# Editing a minibinder against ribosomal protein uS9

A phenylalanine in the extended C-terminal tail is a landmark of our target, uS9, a protein of the bacterial small ribosomal subunit. The site also takes in a hydrophobic helical face and several basic loops.

Target sequence: MAATNTNYGTGRRKSAVARVWIQPGEGKITINGREFAHYLGRPVLEILVKSPLVHLGMEGRWDVKATTKGGGITGQAGAIKLGISRALVEYDETLRKELRAGGFLTRDPRIKERKKYGRKKARRGFQFVKR

Starting binder, 80 residues: EYELDYNVTVKGAVKGEYNGYRTLIAWTDDDDDEFVIGLFGKRNDDGSFEAKLVYIDDDDEEYEVEISEESFEELMAFFQ

Backbone model:
């Protein structure tokens, strides 16, 4: 049952899909009916999911409900992050520029700007090699 | 055994705090690329510094590597 002040967004990351509803509140986040930290189980992912709100200085002002399916937990966290970002833009279109500048929105994954070049490059950066 | 090399293209990052740690969480492109990288650093009461880098891959496997305070500060500065 949707609340009166609810805004909606969807997100995708790999094969994960998220549906996200936000409403004014006190910062409660649930995923698939569970408290988000319990659902994610990893501090990195908890921070990732909250990052759009933290970036905008809106942490603690929104309650978030998300449902997810598909993919792994990291993909789901990324999908939720995008879903939150899109729900915030639905709430206030003026947030789009700031969210895009922070790397929270993409126009089209297929338009792969310069960033796809780093995926296959043998250049300086993080690289995990199992030995 | 895992080798750490700072060769990652970052789409976005956010700095913050988590349970007393200074944090930076960075993520890569939306596609099948690199995943999520977390930096956590904390000054203890005795003056020592705890720092670690956390990496979560495509298969949701988490890797945690202790790093020096020097490396932590370099990485924090790199992700601006």
């Amino acid at each position: 049952m949707a609340a009166t002040n609810t805004n909606y967004g969807t997100g995708r990351r790999k094969s994960a899909v998220a549906r996200v509803w936000i409403q004014p509140g006190e910062g409660k986040i649930t995923i698939n009916g569970r408290e988000f930290a319990h659902y994610l189980g990893r501090p990195v992912l908890e921070i990732l999911v909250k990052s759009p709100l933290v970036h905008l200085g809106m942490e603690g002002r929104w309650d978030v409900k998300a449902t997810t399916k598909g993919g792994g937990i990291t993909g789901q966290a990324g999908a939720i992050k995008l879903g939150i970002s899109r729900a915030l833009v639905e709430y206030d279109e003026t947030l789009r520029k700031e969210l895009r500048a922070g790397g929270f929105l993409t126009r089209d994954p297929r338009i792969k700007e310069r960033k796809k070049y780093g995926r296959k490059k043998a250049r300086r950066g993080f690289q995990f090699v199992k030995r | 055994e895992y080798e750490l090399d700072y060769n990652v293209t970052v789409k976005g990052a956010v700095k913050g705090e988590y349970n007393g740690y200074r944090t930076l969480i960075a993520w890569t492109d939306d596609d099948d690329d690199e995943f999520v990288i977390g930096l956590f650093g904390k000054r203890n009461d005795d003056g020592s510094f705890e720092a670690k880098l956390v990496y979560i891959d495509d298969d949701d496997e988490e890797y945690e590597v202790e790093i020096s305070e020097e490396s932590f500060e370099e990485l924090m500065a790199f992700f601006q």

All structures here are models, and all binding effects are predicted from them rather than measured. Each variant is built on, and compared with, the best design so far, called the reference. Edited residues always belong to the binder.

## Phenylalanine in place of Leu4, leucine in place of Tyr6

The predicted grip neither tightens nor loosens. In the binder's N-terminal loop, Phe4 keeps target Phe126 but loses Phe128, while Leu6 gains packing on Phe126 and a backbone hydrogen bond to Gln127. These changes may offset each other, and the reference stays.

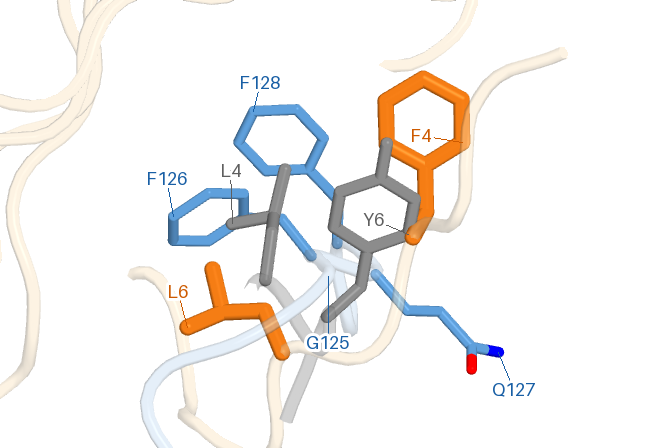
Phe4 and Leu6 near target Phe126, Gln127 and Phe128, with old side chains gray, new ones orange and target residues blue. Each close-up shows one of several predicted models, with close polar atoms joined by dashes; the text counts only contacts that most of the models share.

## Phenylalanine in place of Asn7, methionine in place of Ile25, isoleucine in place of Phe40

My guess is that these edits greatly weaken binding, as no reliable pose emerges. In the reference, the strand residues Ile25 and Phe40 cover target Val44 and Ile47, and loop residue Asn7 meets Arg123. Reshaping that hydrophobic patch may be the cost.

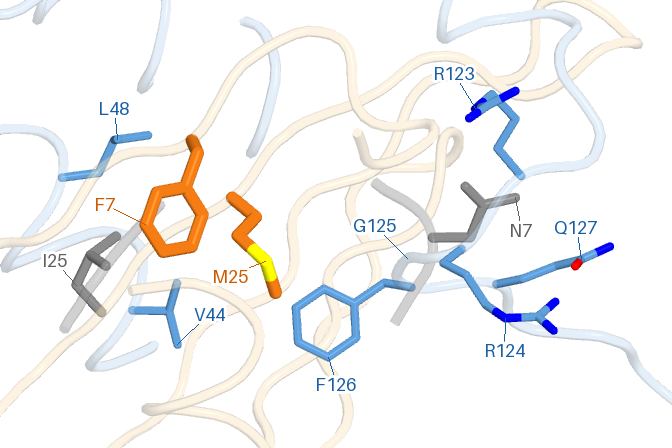
Phe7 and Met25 overlaid on the reference pose, with target Val44, Leu48 and Arg123.

## Leucine in place of Glu3, asparagine in place of Asp29, tyrosine in place of Asp33

For this binder, these loop edits are predicted to be binding-neutral. Position 3 trades a backbone hydrogen bond with target Val129 for packing on Gln127. Tyr33 bonds to Arg13 through its backbone, and Asn29 finds no lasting partner.

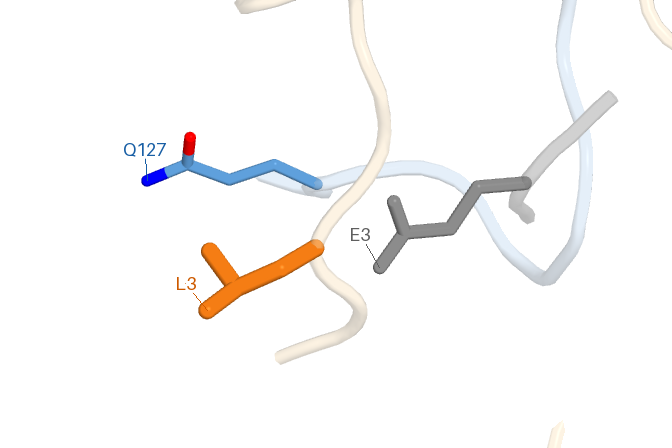
Leu3 beside target Gln127, with the old binder overlaid on the new pose.

## Aspartate in place of Glu3, leucine in place of Tyr18

These edits likely make a looser binder. On the first strand, Leu18 still covers target Pro43 and Ile47 but lacks tyrosine's hydroxyl and loses Glu46. Position 3 also loses its bond to Val129, but the previous variant tolerates that, so suspicion falls on Leu18.

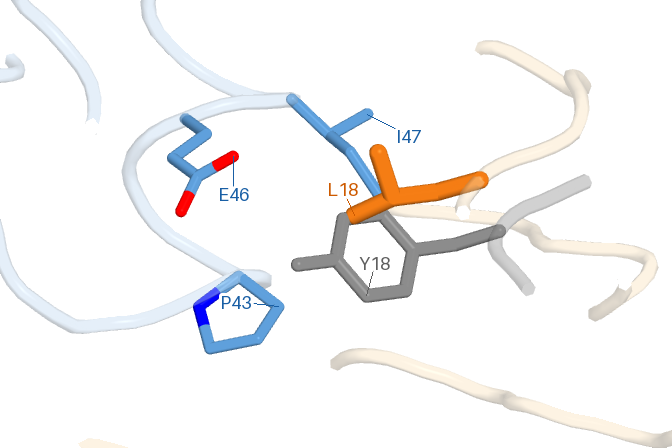
Leu18 with target Pro43, Glu46 and Ile47.

## Methionine in place of Glu3, phenylalanine in place of Tyr18, tyrosine in place of Ile25

Predicted affinity is far lower, and the complex cannot be modelled with confidence. Phe18 has no hydroxyl for target Glu46, and Tyr25 may crowd Val44 and Ile47.

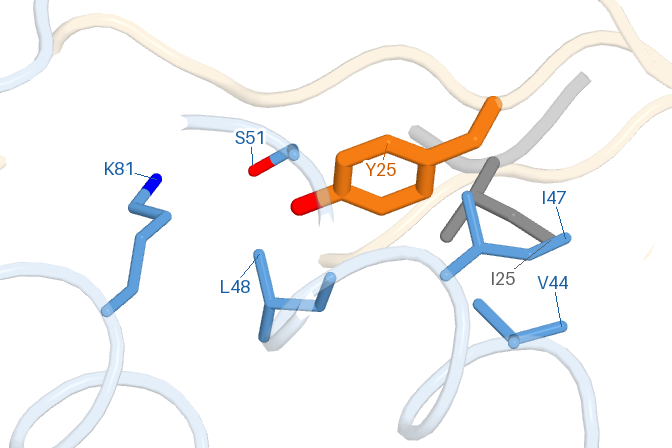
Tyr25 with target Val44, Ile47 and Leu48.

## Lysine in place of Tyr6, asparagine in place of Thr28, serine in place of Glu64

The modelled grip tightens, and this variant becomes the reference. Loop residue Lys6 only grazes the target, and strand residues Asn28 and Ser64 make no lasting contact. The benefit may be indirect: the pose shifts, letting binder Asp29 pack on target Arg13 and Asp31 form a salt bridge with it.

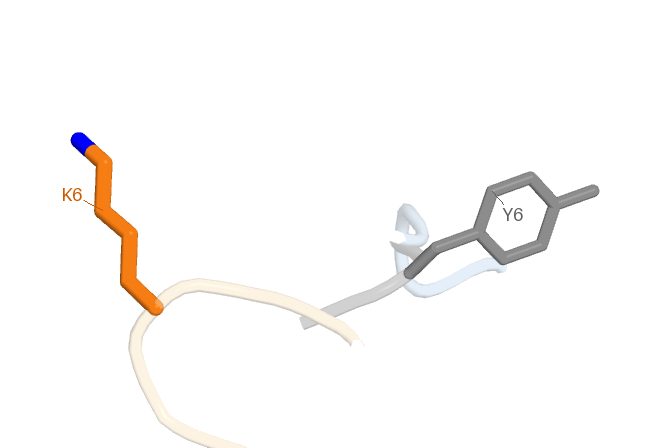
Lys6, with the old binder overlaid on the new pose and no target residue near enough to draw.

## Phenylalanine in place of Ile25, glutamate in place of Asp31, lysine in place of Glu34

I expect much weaker binding, since no dependable pose appears. Phe25 puts a ring where isoleucine fits against target Val44, Ile47 and Leu48. In the acidic loop, Glu31 lengthens a partner of target Arg13, and Lys34 reverses a charge paired with Arg13 and Lys14.

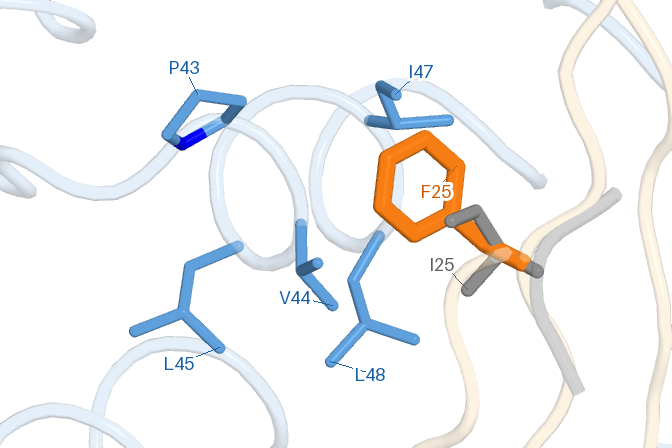
Phe25 overlaid on the reference pose, with target Val44, Ile47 and Leu48.

## Glycine in place of Glu3, methionine in place of Leu75

These edits are binding-neutral in the model. Position 3 only brushes the target before and after. In the binder's helix, Met75 gives up leucine's contact with target Phe128, which therefore seems dispensable.

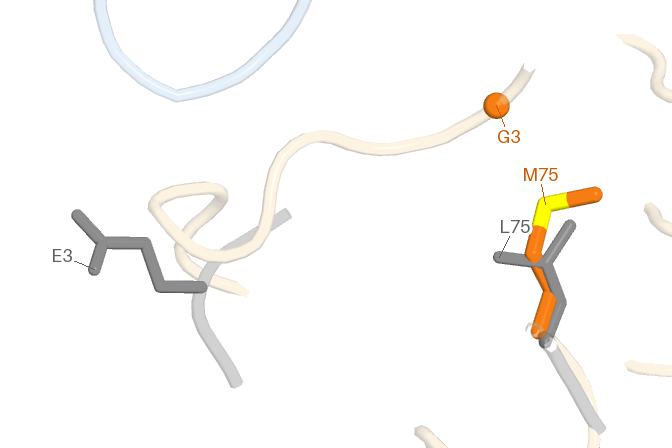
Gly3 and Met75, with the old binder overlaid on the new pose and no target residue in range.

## Glycine in place of Trp27, asparagine in place of Asp60

The pair likely makes a far looser binder, with no credible pose. Glycine removes the second-strand ring that lies on target Leu48, Lys81 and Phe104. Asparagine neutralizes the fifth-strand residue that hydrogen-bonds to target Arg42, Ile73 and Thr74. Either could be responsible.

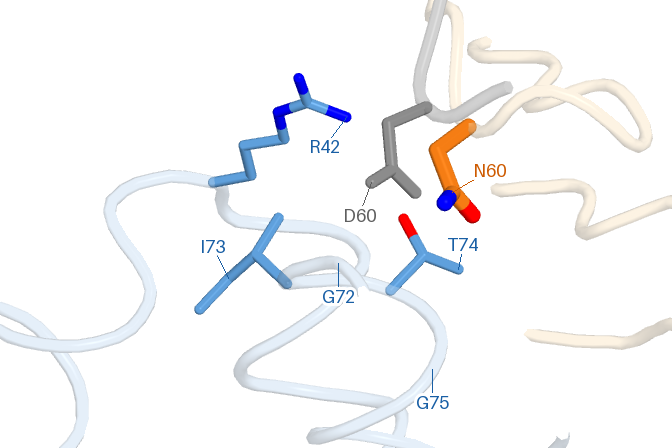
Asn60 overlaid on the reference pose, with target Arg42, Ile73 and Thr74.

## Asparagine in place of Asp5, histidine in place of Asp31, glutamate in place of Asp58

Computed affinity is about the same. Among these loop residues, His31 swaps the salt bridge with target Arg13 for packing on Arg110, Glu58 gains a backbone hydrogen bond to Lys14, and Asn5 remains peripheral. That salt bridge appears replaceable.

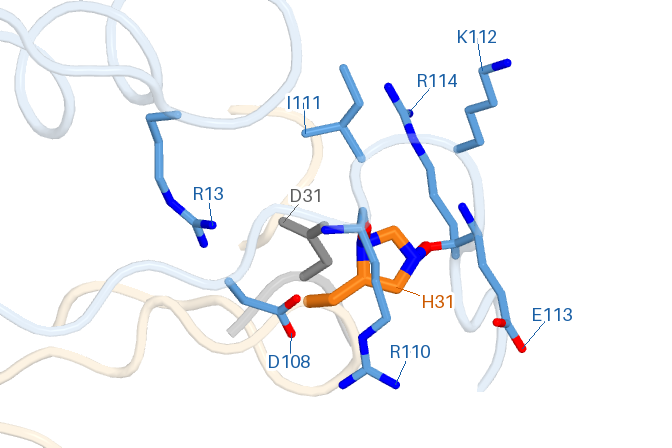
His31 with target Arg13 and Arg110.

## Leucine in place of Asp60, tyrosine in place of Phe78

The predicted grip loosens. Leu60 rests on target Thr74, but all of Asp60's hydrogen bonds vanish, and the shifted binder loses some hydrophobic packing. Helix position 78 has no steady contact either way, making position 60 the likelier cause.

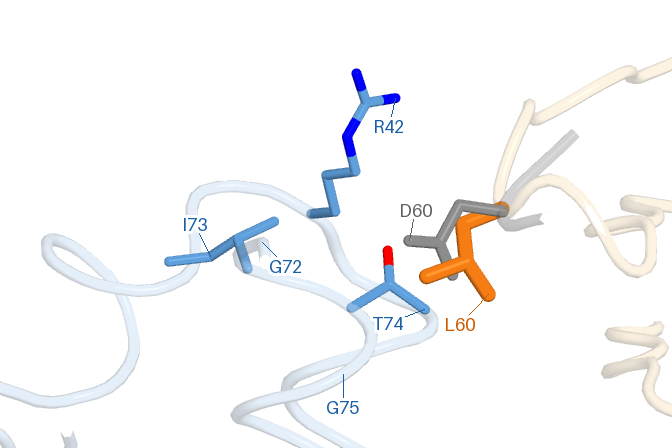
Leu60 with target Arg42, Ile73 and Thr74.

## Tyrosine in place of Glu3, histidine in place of Asp29, arginine in place of Glu62

My guess is that these edits weaken binding sharply. On the fifth strand, Arg62 turns a salt bridge with target Arg42 into a meeting of like charges. His29 leaves target Arg13 for Lys81, and two more salt bridges disappear. Tyr3's new contacts with target Gln127 and Phe128 apparently cannot compensate.

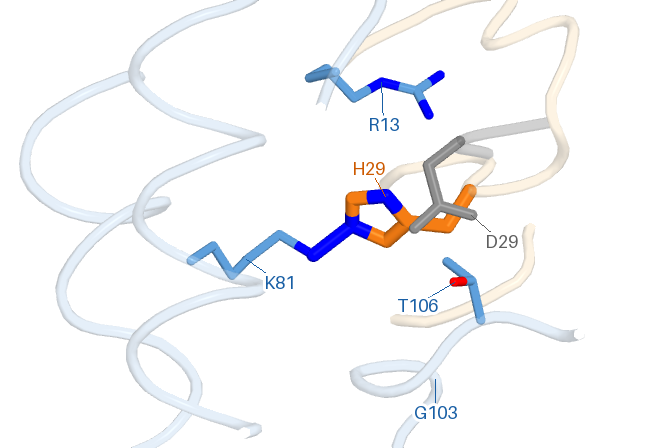
His29 with target Arg13 and Lys81.

## Tryptophan in place of Asp5, serine in place of Val14

For this binder, the edits are predicted to be binding-neutral. On the first strand, Ser14 largely gives up valine's packing on target Ser51, Val54 and Phe104, while Trp5 gains Phe128. Either position 14 matters little or the changes cancel.

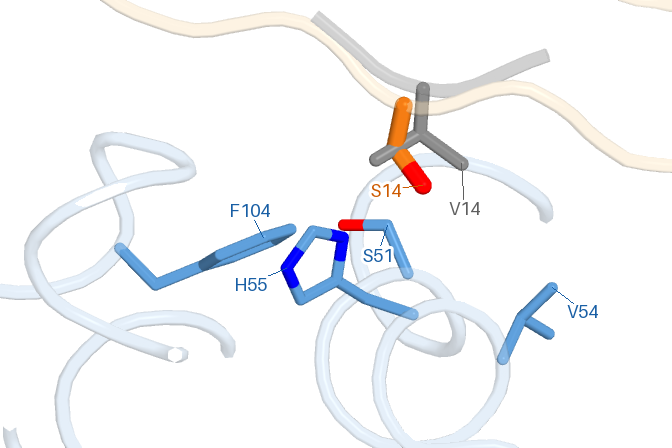
Ser14 with target Ser51, Val54, His55 and Phe104.

## Arginine in place of Tyr18, tryptophan in place of Glu34, glutamate in place of Asp60

The trio likely makes a much looser binder. Arg18 forms a salt bridge with target Glu46 but loses Pro43, and Trp34 forfeits the salt bridges to Arg13 and Lys14. Glu60 keeps target Ile73 and Thr74 but loses Arg42, perhaps because it is too long.

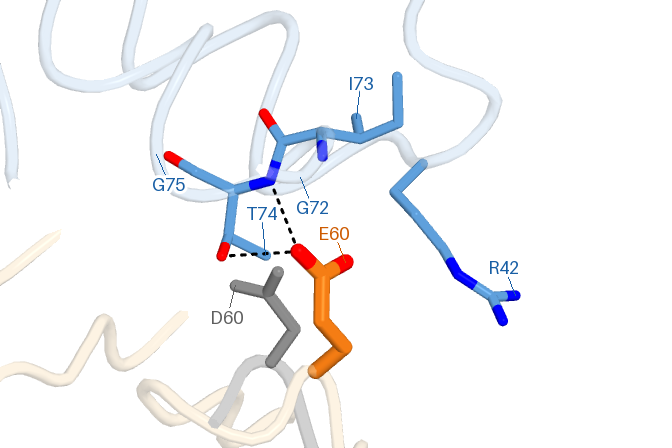
Glu60 with target Arg42, Gly72, Ile73 and Thr74.

## Alanine in place of Asp29, glutamine in place of Asp60, glutamate in place of Leu75

Modelled affinity is far lower. Ala29 leaves target Arg13 for Arg110, Gln60 keeps Arg42 and Thr74 but loses Ile73, and Glu75 sets a charge against Phe128. Removing two acids from this basic site plausibly contributes.

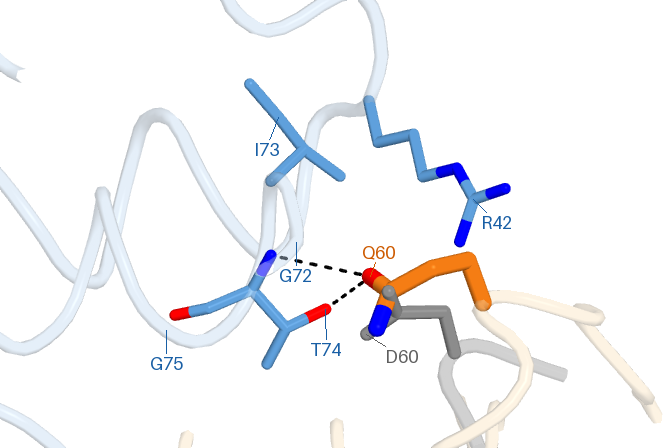
Gln60 with target Arg42, Ile73 and Thr74.

## Tyrosine in place of Glu3, aspartate in place of Trp27

The computed grip loosens greatly. Tyr3 packs on target Gln127. Asp27 keeps Leu48 and forms salt bridges with Arg13 and Lys81, but loses Phe104, while binder Asp29 and Asp31 lose their bonds to Arg13. Charge pairing seems a poor substitute for the broad indole ring.

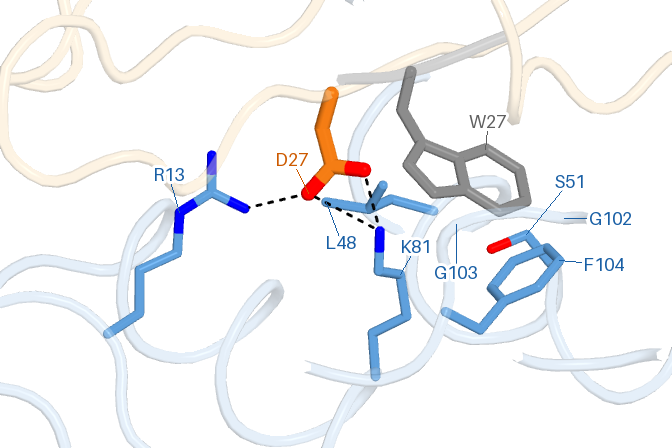
Asp27 with target Arg13, Leu48, Lys81 and Phe104.

## Alanine in place of Glu34, leucine in place of Phe79

I expect these edits to strengthen binding, and the variant becomes the reference. Ala34 surrenders the salt bridges to target Arg13 and Lys14, and helix position 79 has no steady contact before or after. Binder Asp29 takes over the Arg13 bridge from Asp31, and Tyr2 gains a backbone hydrogen bond to target Val129. The contacts alone do not explain the gain.

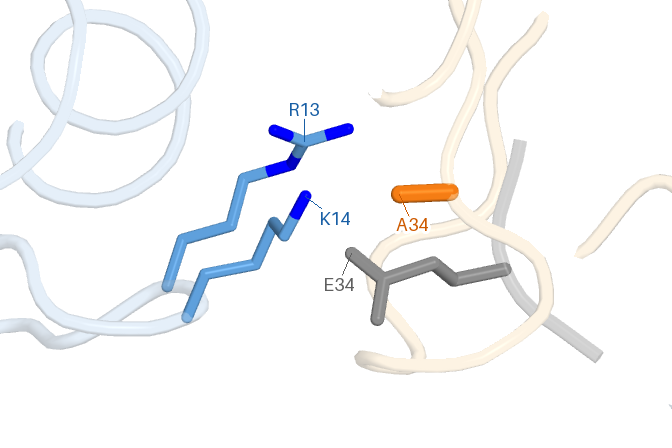
Ala34 with target Arg13 and Lys14.

## Serine in place of Asp5, tyrosine in place of Trp27, isoleucine in place of Val54

These edits are predicted to hinder binding severely. Tyr27 keeps target Leu48 but loses Lys81 and Phe104, suggesting that a single ring is too small. Ser5 trades target Phe126 for a hydrogen bond to Gly125, and fourth-strand Ile54 retains Val44.

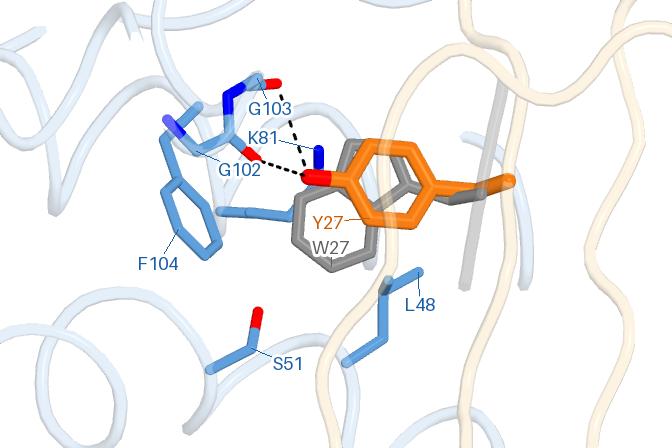
Tyr27 with target Leu48, Lys81 and Phe104.

## Arginine in place of Trp27, glutamate in place of Asp33

The pair likely makes a far looser binder, and no trustworthy pose results. Position 33 only skims target Lys115 in the reference. Arg27 is the stronger suspect, removing the indole and bringing positive charge near target Arg13 and Lys81.

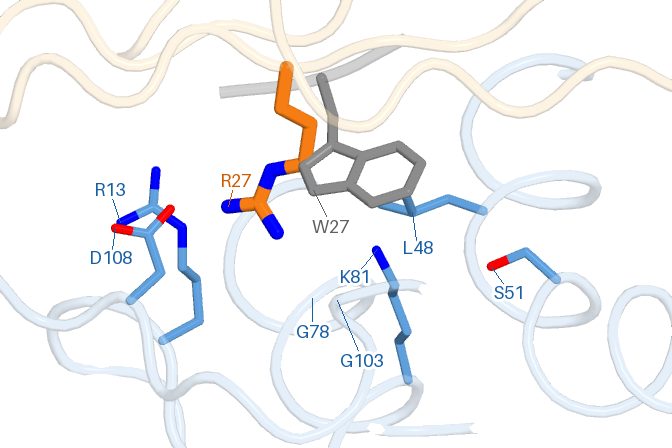
Arg27 with target Arg13, Leu48 and Lys81.

## The resulting design

The best design carries Lys6, Asn28, Ala34, Ser64 and Leu79. Its modelled interface is confident, and it is predicted to bind far better than the starting binder.

Final sequence: EYELDKNVTVKGAVKGEYNGYRTLIAWNDDDDDAFVIGLFGKRNDDGSFEAKLVYIDDDDEEYSVEISEESFEELMAFLQ

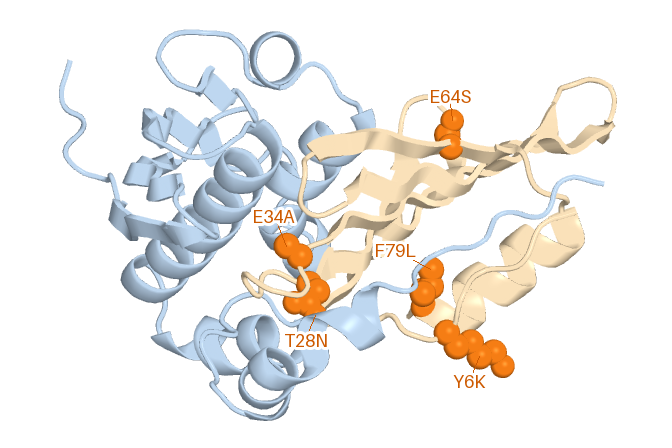
The final complex, with the target pale blue, the binder pale orange and the changed side chains as orange spheres.

## What this target wants

Every variant combines edits, so lessons about single positions are inferences. The predictions favor a hydrophobic sheet against the target's helical face. Binder Ile25 and Phe40 cover target Val44 and Ile47, and Tyr18 adds both a ring and a hydrogen bond to Glu46. Binder Trp27 spans target Leu48, Lys81 and Phe104, and every variant replacing it fares far worse.

Around this core, the predictions favor acids: the short Asp60 at target Ile73 and Thr74, Glu62 opposite Arg42, and Asp29 near Arg13 and Lys81. Not every salt bridge is needed, since alanine serves at position 34. The target's Phe126 and Phe128 take hydrophobic partners such as binder Leu4, Ile37 and Tyr55, though the binder's N-terminal loop tolerates considerable change.

The models argue against rings at position 25, replacements for Tyr18, Trp27 or Asp60, and positive charges facing the target's arginines and lysines.